Side-chain swaps in a minibinder against 2-iminobutanoate/2-iminopropanoate deaminase

A methionine on a surface loop is the landmark of this site on the target, a bacterial 2-iminobutanoate/2-iminopropanoate deaminase. Its flexible, nonpolar side chain lies between a threonine and a glutamine, and neighboring loops supply an isoleucine, a tyrosine and a glutamate. The binder is a 93-residue miniprotein. All structures and binding effects described here are computed, and none has been tested by experiment.

Target sequence: MKKTDTKNAPAAIGPYSQAVEANGFLFTSGQIPLSPKTMQIVEGGIEAQTEQVIQNLREVLAESHISFEQTVKTTCYLANIDDFEKFNRIYEKYFTEKPARSCISVKALPENVLCEIDLVATLA

Starting binder sequence: GEVDEDELEIRAKNDGDRSVVVARVFLEEAEKVFHNIRRDAKWQFRYGGLREVDIEIIDARTREVLAKAHMYVDENGEIQEEIEFFNGFTASQ

Here is the predicted structure of the unmutated complex.
């Protein structure tokens, strides 16, 4: 299995990889809205945080030479379900192929962020 | 990649000898970014299974270590930080 480690996405500090390639698929860890350069949680609320999460995912996919068009499944976590409409307006600009999706709210996310996304993409 | 003369590298050595580059910053940002990385590590201790990490600020050109935070979870489950500065380096609070 090939493990992703790019400097263009937030470094994995812990017992996990940014992503793993296996059996023709890429499986990402969840991305939170950290700036990869500074490890700062971005300001600006759910819309800005969703943009940063998606950019972090883009960089992880780019390391495997694929784009969001190869995405087959996303899993989306919100700190507050009331953010869904604002989250979705950003999300839909990037996930235009309409991959399978779960989107739920949770009690808390790492770093008290507003959203987190992981995904599975095909390498074929 | 070309290394800028004034650039600092902040690096984490997770449990054992694995080391990753976390950020490249200039001096004026170093204190803030060093703080941000330690904050992320604390979440990884609490929820991500991290037990020990060294976070270092390194002069990107000379490779000298300018600061080091040794972070670990003690036997009571409390996160401990031991921060040391070298070569006259000081991160402003």
């Amino acid at each position: 299995m090939k493990k992703t480690d790019t400097k263009n996405a937030p470094a994995a500090i812990g017992p996990y990889s940014q992503a793993v390639e296996a059996n023709g698929f890429l499986f990402t860890s969840g991305q939170i809205p950290l700036s990869p350069k500074t490890m700062q949680i971005v300001e600006g609320g759910i819309e800005a945080q969703t943009e940063q999460v998606i950019q972090n995912l883009r960089e992880v996919l780019a390391e495997s030479h694929i784009s969001f068009e190869q995405t087959v499944k996303t899993t989306c976590y919100l700190a507050n379900i009331d953010d869904f409409e604002k989250f979705n307006r950003i999300y839909e600009k990037y996930f235009t192929e309409k991959p399978a999706r779960s989107c739920i709210s949770v009690k808390a996310l790492p770093e008290n962020v507003l959203c987190e996304i992981d995904l599975v993409a095909t390498l074929a | 990649g070309e290394v800028d003369e004034d650039e600092l590298e902040i690096r984490a050595k997770n449990d054992g000898d694995r080391s990753v580059v976390v950020a490249r910053v200039f001096l004026e940002e170093a204190e803030k970014v060093f703080h941000n990385i330690r904050r992320d590590a604390k979440w990884q201790f609490r929820y991500g299974g991290l037990r020990e990490v060294d976070i270092e600020i390194i002069d990107a050109r000379t490779r000298e270590v300018l600061a080091k935070a040794h972070m670990y979870v003690d036997e009571n489950g409390e996160i401990q930080e031991e921060i040391e500065f070298f070569n006259g380096f000081t991160a402003s609070q």

In the starting model, the binder's first helix gathers N36, I37, R39 and D40 around target M39. Farther along the helix, W43 rests on target P110, E111 and N112, and Q44 meets target Y16. From the binder's second strand, V22 contacts target A11, I13 and M39. Each variant is made from, and compared with, the best design so far, called the working design.

(1) For N to R at position 14 together with N to G at position 36, the model expects binding to fall. Binder N14, on the first strand, only grazes target I13 and G14, whereas N36 hydrogen-bonds to the backbone of target T38 and lies against M39 and Q40. The variant cannot be placed reliably on the target. Glycine removes a well-connected side chain and tends to loosen helices, which may explain the loss, although the two swaps are not separated.

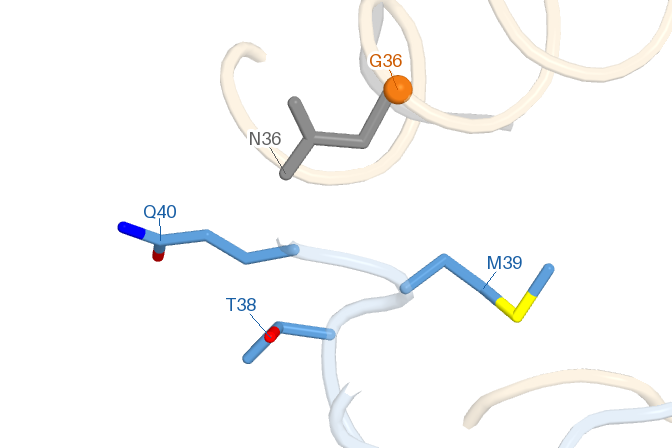
N to G at position 36 is overlaid on the earlier pose, with the old side chain gray, the new residue orange, and target T38, M39 and Q40 blue. These views use one predicted model apiece and draw its polar contacts as dashes; the discussion ignores those that don't recur across predictions.

(2) For this binder, N to D at position 36 is predicted to hinder binding. Aspartate has nearly the shape of asparagine, but it is negatively charged and lacks the amide hydrogen-bond donor. The new pose is uncertain, so the explanation is an inference: the backbone of target T38 probably needs a donor here, and matching size is not enough.

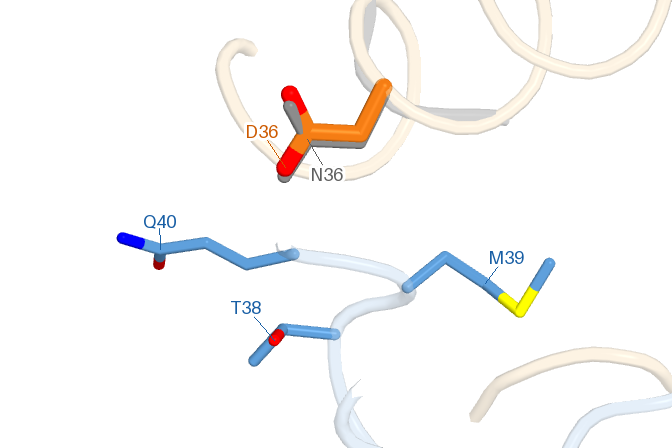
N to D at position 36 is overlaid on the earlier pose beside target T38, M39 and Q40.

(3) Scoring of R to H at position 18 with N to V at position 36 places predicted binding below that of the working design. Binder R18, on the second strand, has no consistent target contact, and the variant has no dependable pose. Suspicion falls mainly on valine, which cannot reproduce the side-chain hydrogen bond to target T38 and whose branched shape suits a helix poorly.

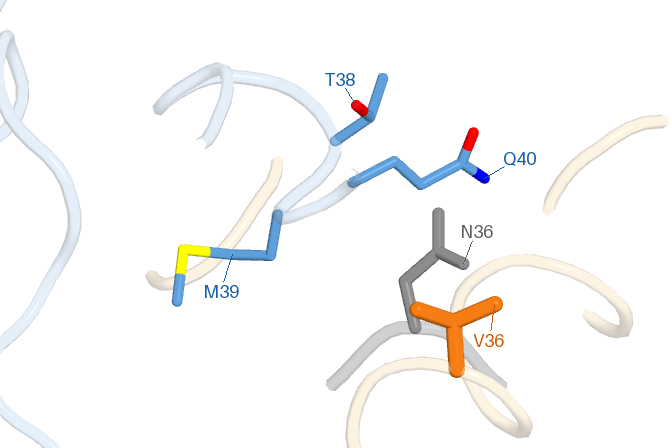
N to V at position 36 is shown with target T38, M39 and Q40.

(4) Carrying K to L at position 32, the binder is expected to bind worse than the working design. The lysine, on the first helix, hydrogen-bonds to target Q40. A leucine side chain cannot do so, and that polar link may matter in this arrangement, though the model leaves the leucine's contacts unresolved.

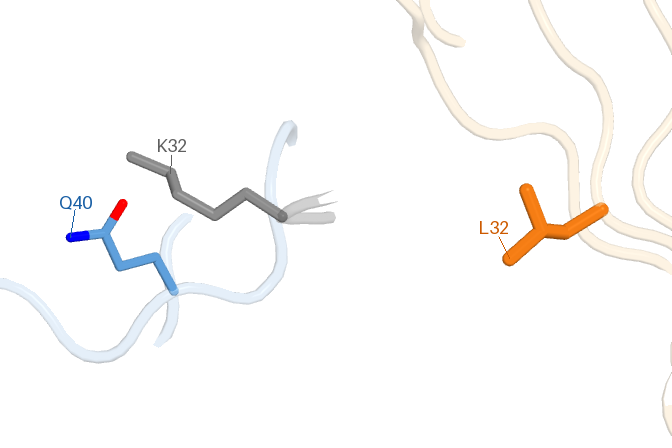
K to L at position 32 is superimposed on the earlier pose next to target Q40.

(5) For the variant with N to W at position 36 and W to Y at position 43, predicted affinity declines. The first swap puts a bulky ring where a small amide fits against target T38, M39 and Q40. The second shrinks the ring that covers target P110, E111 and N112. No trustworthy pose emerges, and crowding at one position or lost coverage at the other could be responsible.

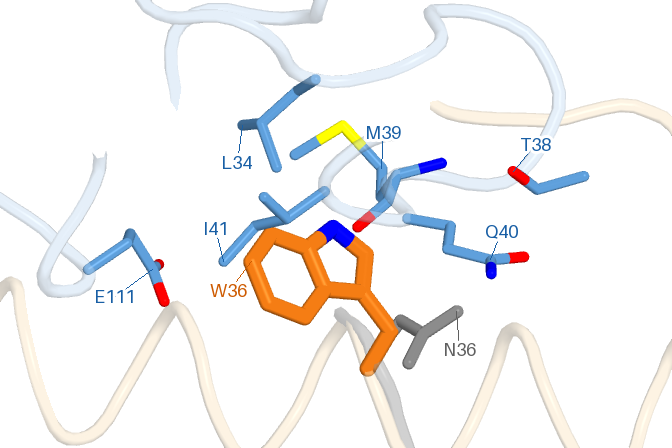
N to W at position 36 is overlaid on the earlier pose among target L34, T38, M39, Q40, I41 and E111.

(6) For V to M at position 33, the model expects binding to hold about level. The valine, on the first helix, rests against target T38. Methionine could offer similar nonpolar contact, but its placement is too uncertain to confirm this. The swap is not kept, and the starting sequence remains the working design.

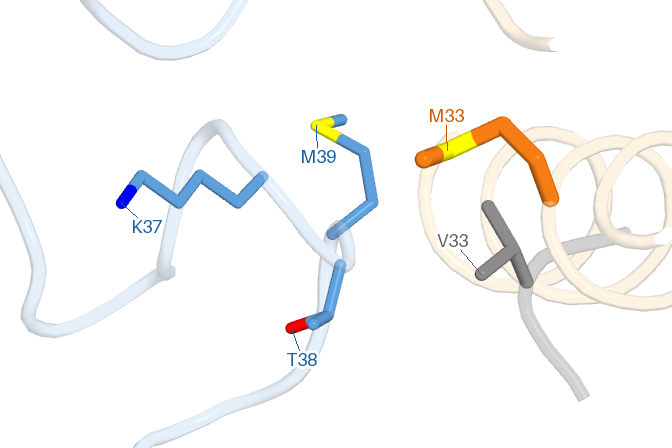
V to M at position 33 is shown near target K37, T38 and M39.

(7) For this binder, N to G at position 36 with D to R at position 40 is predicted to weaken binding. Binder D40 touches target M39 and sits near the like charge of target E111, so arginine might seem a better partner. However, the variant also gives up the N36 side chain, and its pose is unresolved. Any benefit from reversing the charge is either absent or outweighed.

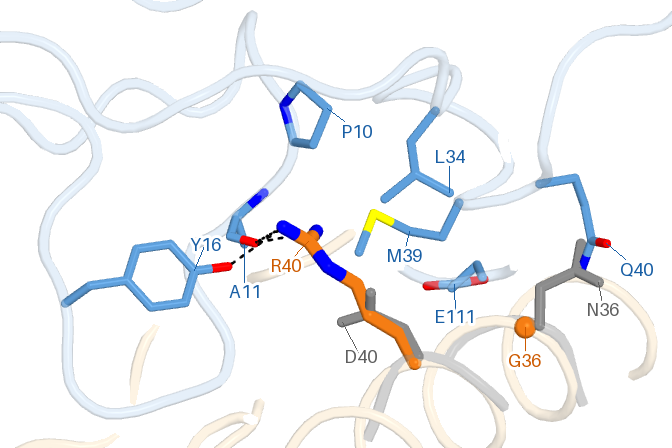
D to R at position 40 and N to G at position 36 appear with target residues including L34, M39, Q40 and E111.

(8) Scoring of D to H at position 40 with E to V at position 56 puts predicted binding far above that of the working design. Histidine keeps the contact with target M39, adds packing against I13, L34 and E111, and hydrogen-bonds to E111. A likely repulsion thus gives way to a ring suited to both nonpolar and acidic neighbors. Position 56, on the third strand, makes no lasting target contact before or after, so the contacts point toward histidine, although neither swap is tested alone. Both are carried forward.

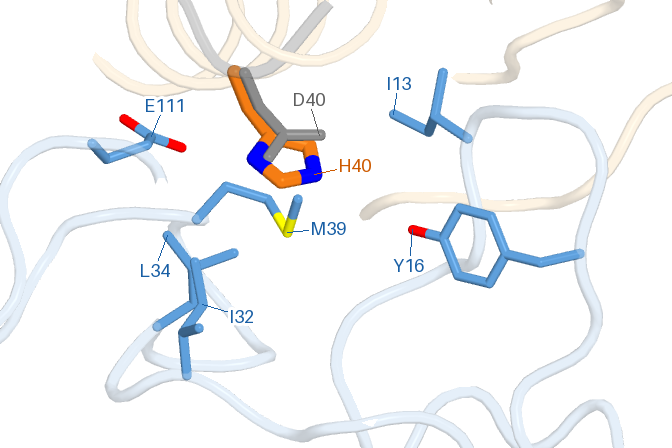
D to H at position 40 is shown among target I13, Y16, I32, L34, M39 and E111.

(9) Carrying L to W at position 50, the binder is predicted to bind less well than the working design. This loop leucine only brushes target I13, G14 and P15, while tryptophan settles against I13 and G14. Binder R39 also gains contact with target I41. However, binder I37 loses target M39, and H40 loses target I13 and L34, suggesting that the large ring makes its contacts at the helix's expense.

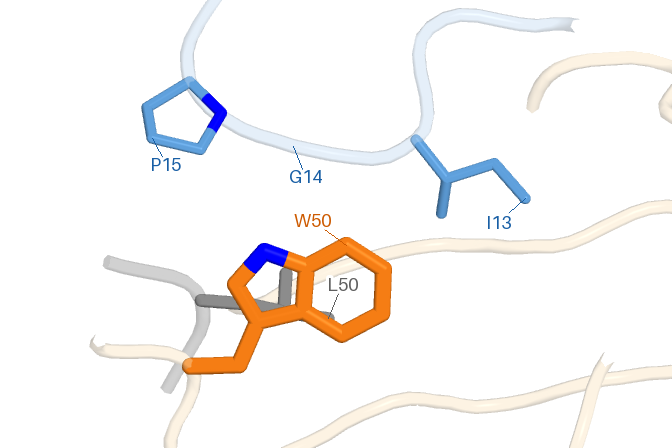
L to W at position 50 is shown beside target I13, G14 and P15.

(10) For the variant with H to Q at position 40 and Q to H at position 44, computed affinity declines sharply. Binder Q44 only skims target I13 and Y16 in the working design, whereas H40 is closely engaged. Glutamine can form hydrogen bonds but may not fill the space between target I13, L34, M39 and E111 as a ring does. With paired swaps and no reliable pose, that reading is tentative.

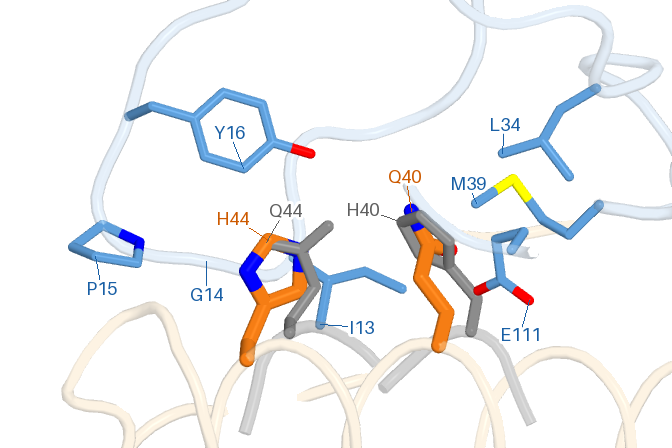
H to Q at position 40 and Q to H at position 44 appear with target residues including I13, Y16, M39 and E111.

(11) For N to V at position 36, now on its own, the model expects binding to fall steeply. The asparagine still bonds to the backbone of target T38 and nestles against M39 and Q40, and with valine the binder finds no well-defined placement. The predicted loss belongs to position 36 alone, and H40 does not make up for it.

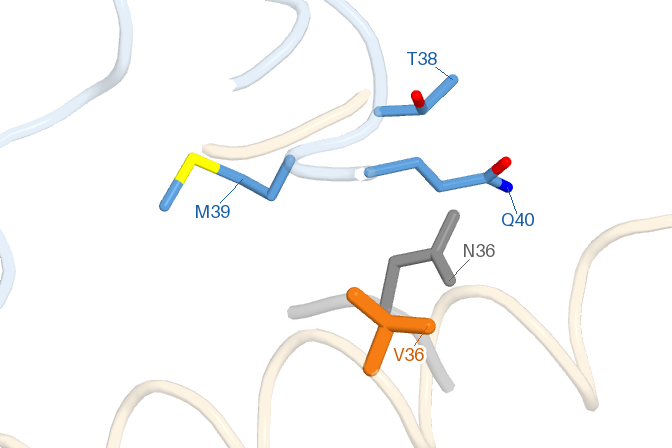
N to V at position 36 is drawn beside target T38, M39 and Q40.

(12) For this binder, I to V at position 37 with W to K at position 43 hinders modeled binding. Valine preserves the contact with target M39. Lysine touches target E111 without forming a salt bridge and gives up the tryptophan's contacts with P110 and N112. Elsewhere, binder Q44 gains target I13, V22 loses it, and N36 loses its packing against target Q40. Thinner packing is a plausible cause, though neither swap is isolated.

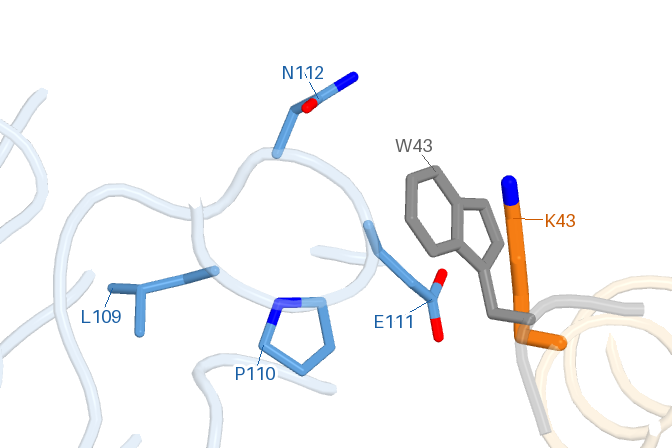
W to K at position 43 is shown with target L109, P110, E111 and N112.

(13) Scoring of R to W at position 39, Q to R at position 44 and V to A at position 53 places predicted binding far below that of the working design. Binder R39 hydrogen-bonds to the backbone of target M39 and forms a salt bridge with E111, while binder Q44 and third-strand V53 make only glancing contact. The new pose is undetermined. A rigid, uncharged ring may fit the arginine's place poorly, but any of the swaps could contribute.

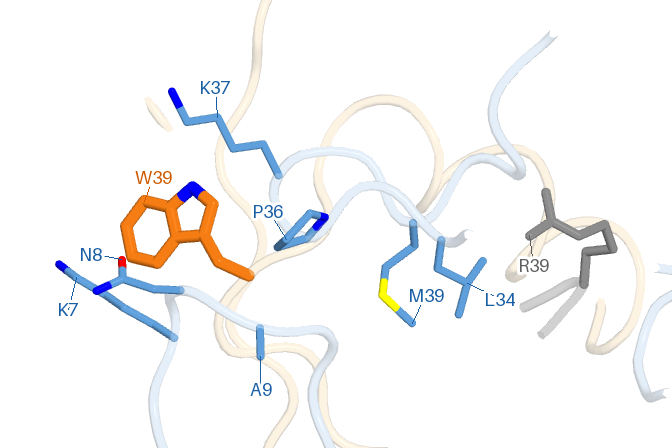
R to W at position 39 is overlaid on the earlier pose with target residues including K7, L34, P36, K37 and M39.

(14) Carrying A to D at position 23, the binder is expected to bind more weakly than the working design. The alanine, on the second strand, grazes target K37. Aspartate grazes both P36 and K37 but forms no salt bridge, and neighboring binder V22 loses contact with target I13. An unpaired charge may be costly here, although these small changes explain the result only in part.

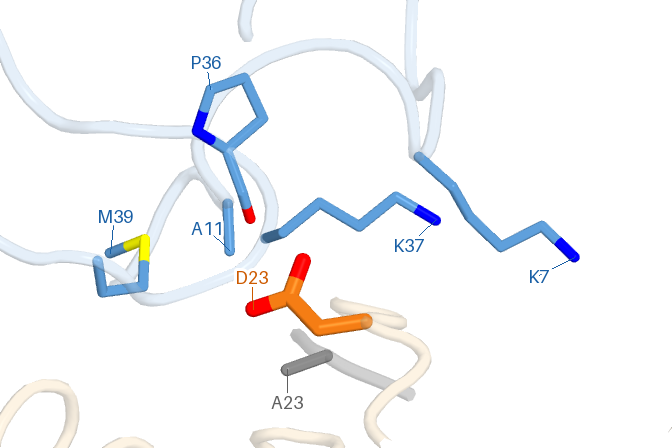
A to D at position 23 is shown with target K7, A11, P36, K37 and M39.

(15) For the variant with Q to Y at position 44, predicted affinity improves greatly. Where glutamine hardly reaches target I13 and Y16, tyrosine lies against Y16, pairing aromatic side chains. The binder also shifts: D6 gains a backbone hydrogen bond with target K7, E9 contacts that same lysine, and I10 meets target K37, while V22 leaves target A11, I13 and M39. The gain probably reflects both the ring contact and the new seating. This variant becomes the working design.

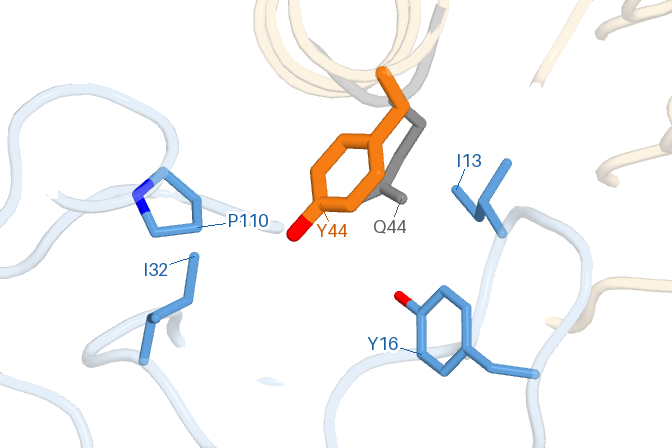
Q to Y at position 44 is shown with target I13, Y16, I32 and P110.

(16) For R to Y at position 39, the model expects binding to stay about the same. Arginine's hydrogen bond to the target M39 backbone, contact with I41 and salt bridge with E111 are exchanged for tyrosine packing against E111. Binder Y44 also reaches target P110. The new packing may offset the lost polar contacts, so the salt bridge appears dispensable in this setting. The working design keeps arginine.

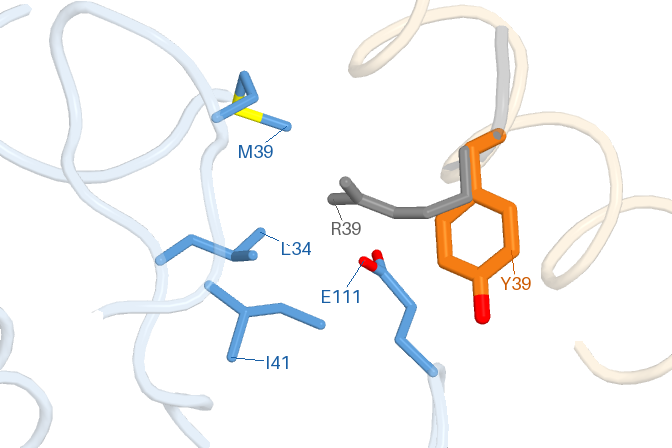
R to Y at position 39 is shown among target L34, M39, I41 and E111.

(17) For this binder, the combination of E to Y at position 9, K to L at position 32 and W to A at position 43 is predicted to help binding. On the first strand, tyrosine lies against target K7, as glutamate does before the swap. Binder K32 by now rests on target T38 without its earlier bond to Q40, and leucine only brushes both. Alanine retains just the contact with target E111, while binder Y44 picks up target P110, perhaps using room vacated by tryptophan. Binder R11 gains a hydrogen bond to the target D5 backbone, and D6 loses its bond to target K7. No single swap can be credited, and all three are kept.

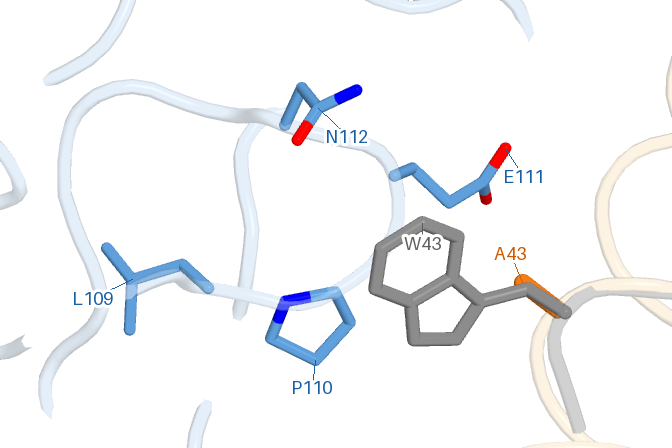
W to A at position 43 is shown with target L109, P110, E111 and N112.

Variant 17 is the best design overall, with a confidently modeled interface and predicted binding far above that of the start. It carries Y9, L32, H40, A43, Y44 and V56.

Final binder sequence: GEVDEDELYIRAKNDGDRSVVVARVFLEEAELVFHNIRRHAKAYFRYGGLREVDIVIIDARTREVLAKAHMYVDENGEIQEEIEFFNGFTASQ

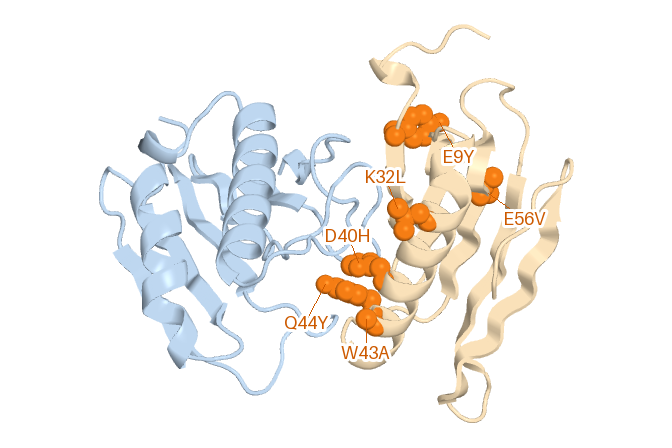
The whole final complex is shown with the target pale blue, the binder pale orange, and side chains that differ from the start as orange spheres.

The predictions favor a helix that meets the loop around target M39 with both packing and hydrogen bonds. Binder position 36 calls for asparagine, a compact amide that bonds to the target T38 backbone and, in the final model, to Q40. Position 40 suits histidine, which lies against target I13 and M39 while bonding to E111. Position 44 favors tyrosine against target Y16 and P110, the only large gain traced to a single swap. At position 39, arginine links the target M39 backbone to E111, although tyrosine does about as well.

The binder's strands complete the final interface. Y9 and R11 contact target K7, R11 forms a salt bridge with target D5, and I10 lies on target T38 and M39. Nonpolar binder A12 and V21 cover target I13, while polar N14 and S19 bond to the backbone around target G14. These roles rest mostly on the modeled structure, since none is probed by a single swap.

The predictions argue most consistently against replacing N36, whether by an acid, a branched nonpolar residue, glycine or a large ring, though the last two occur only alongside other swaps. They also disfavor tryptophan at binder position 50, aspartate at 23 and, less directly, an acid at 40 beside target E111. Positions 32 and 43 appear to depend on context: leucine at 32 and the loss of tryptophan at 43 each occur in poorer variants as well as in the best design, so such swaps deserve another look once the pose has moved.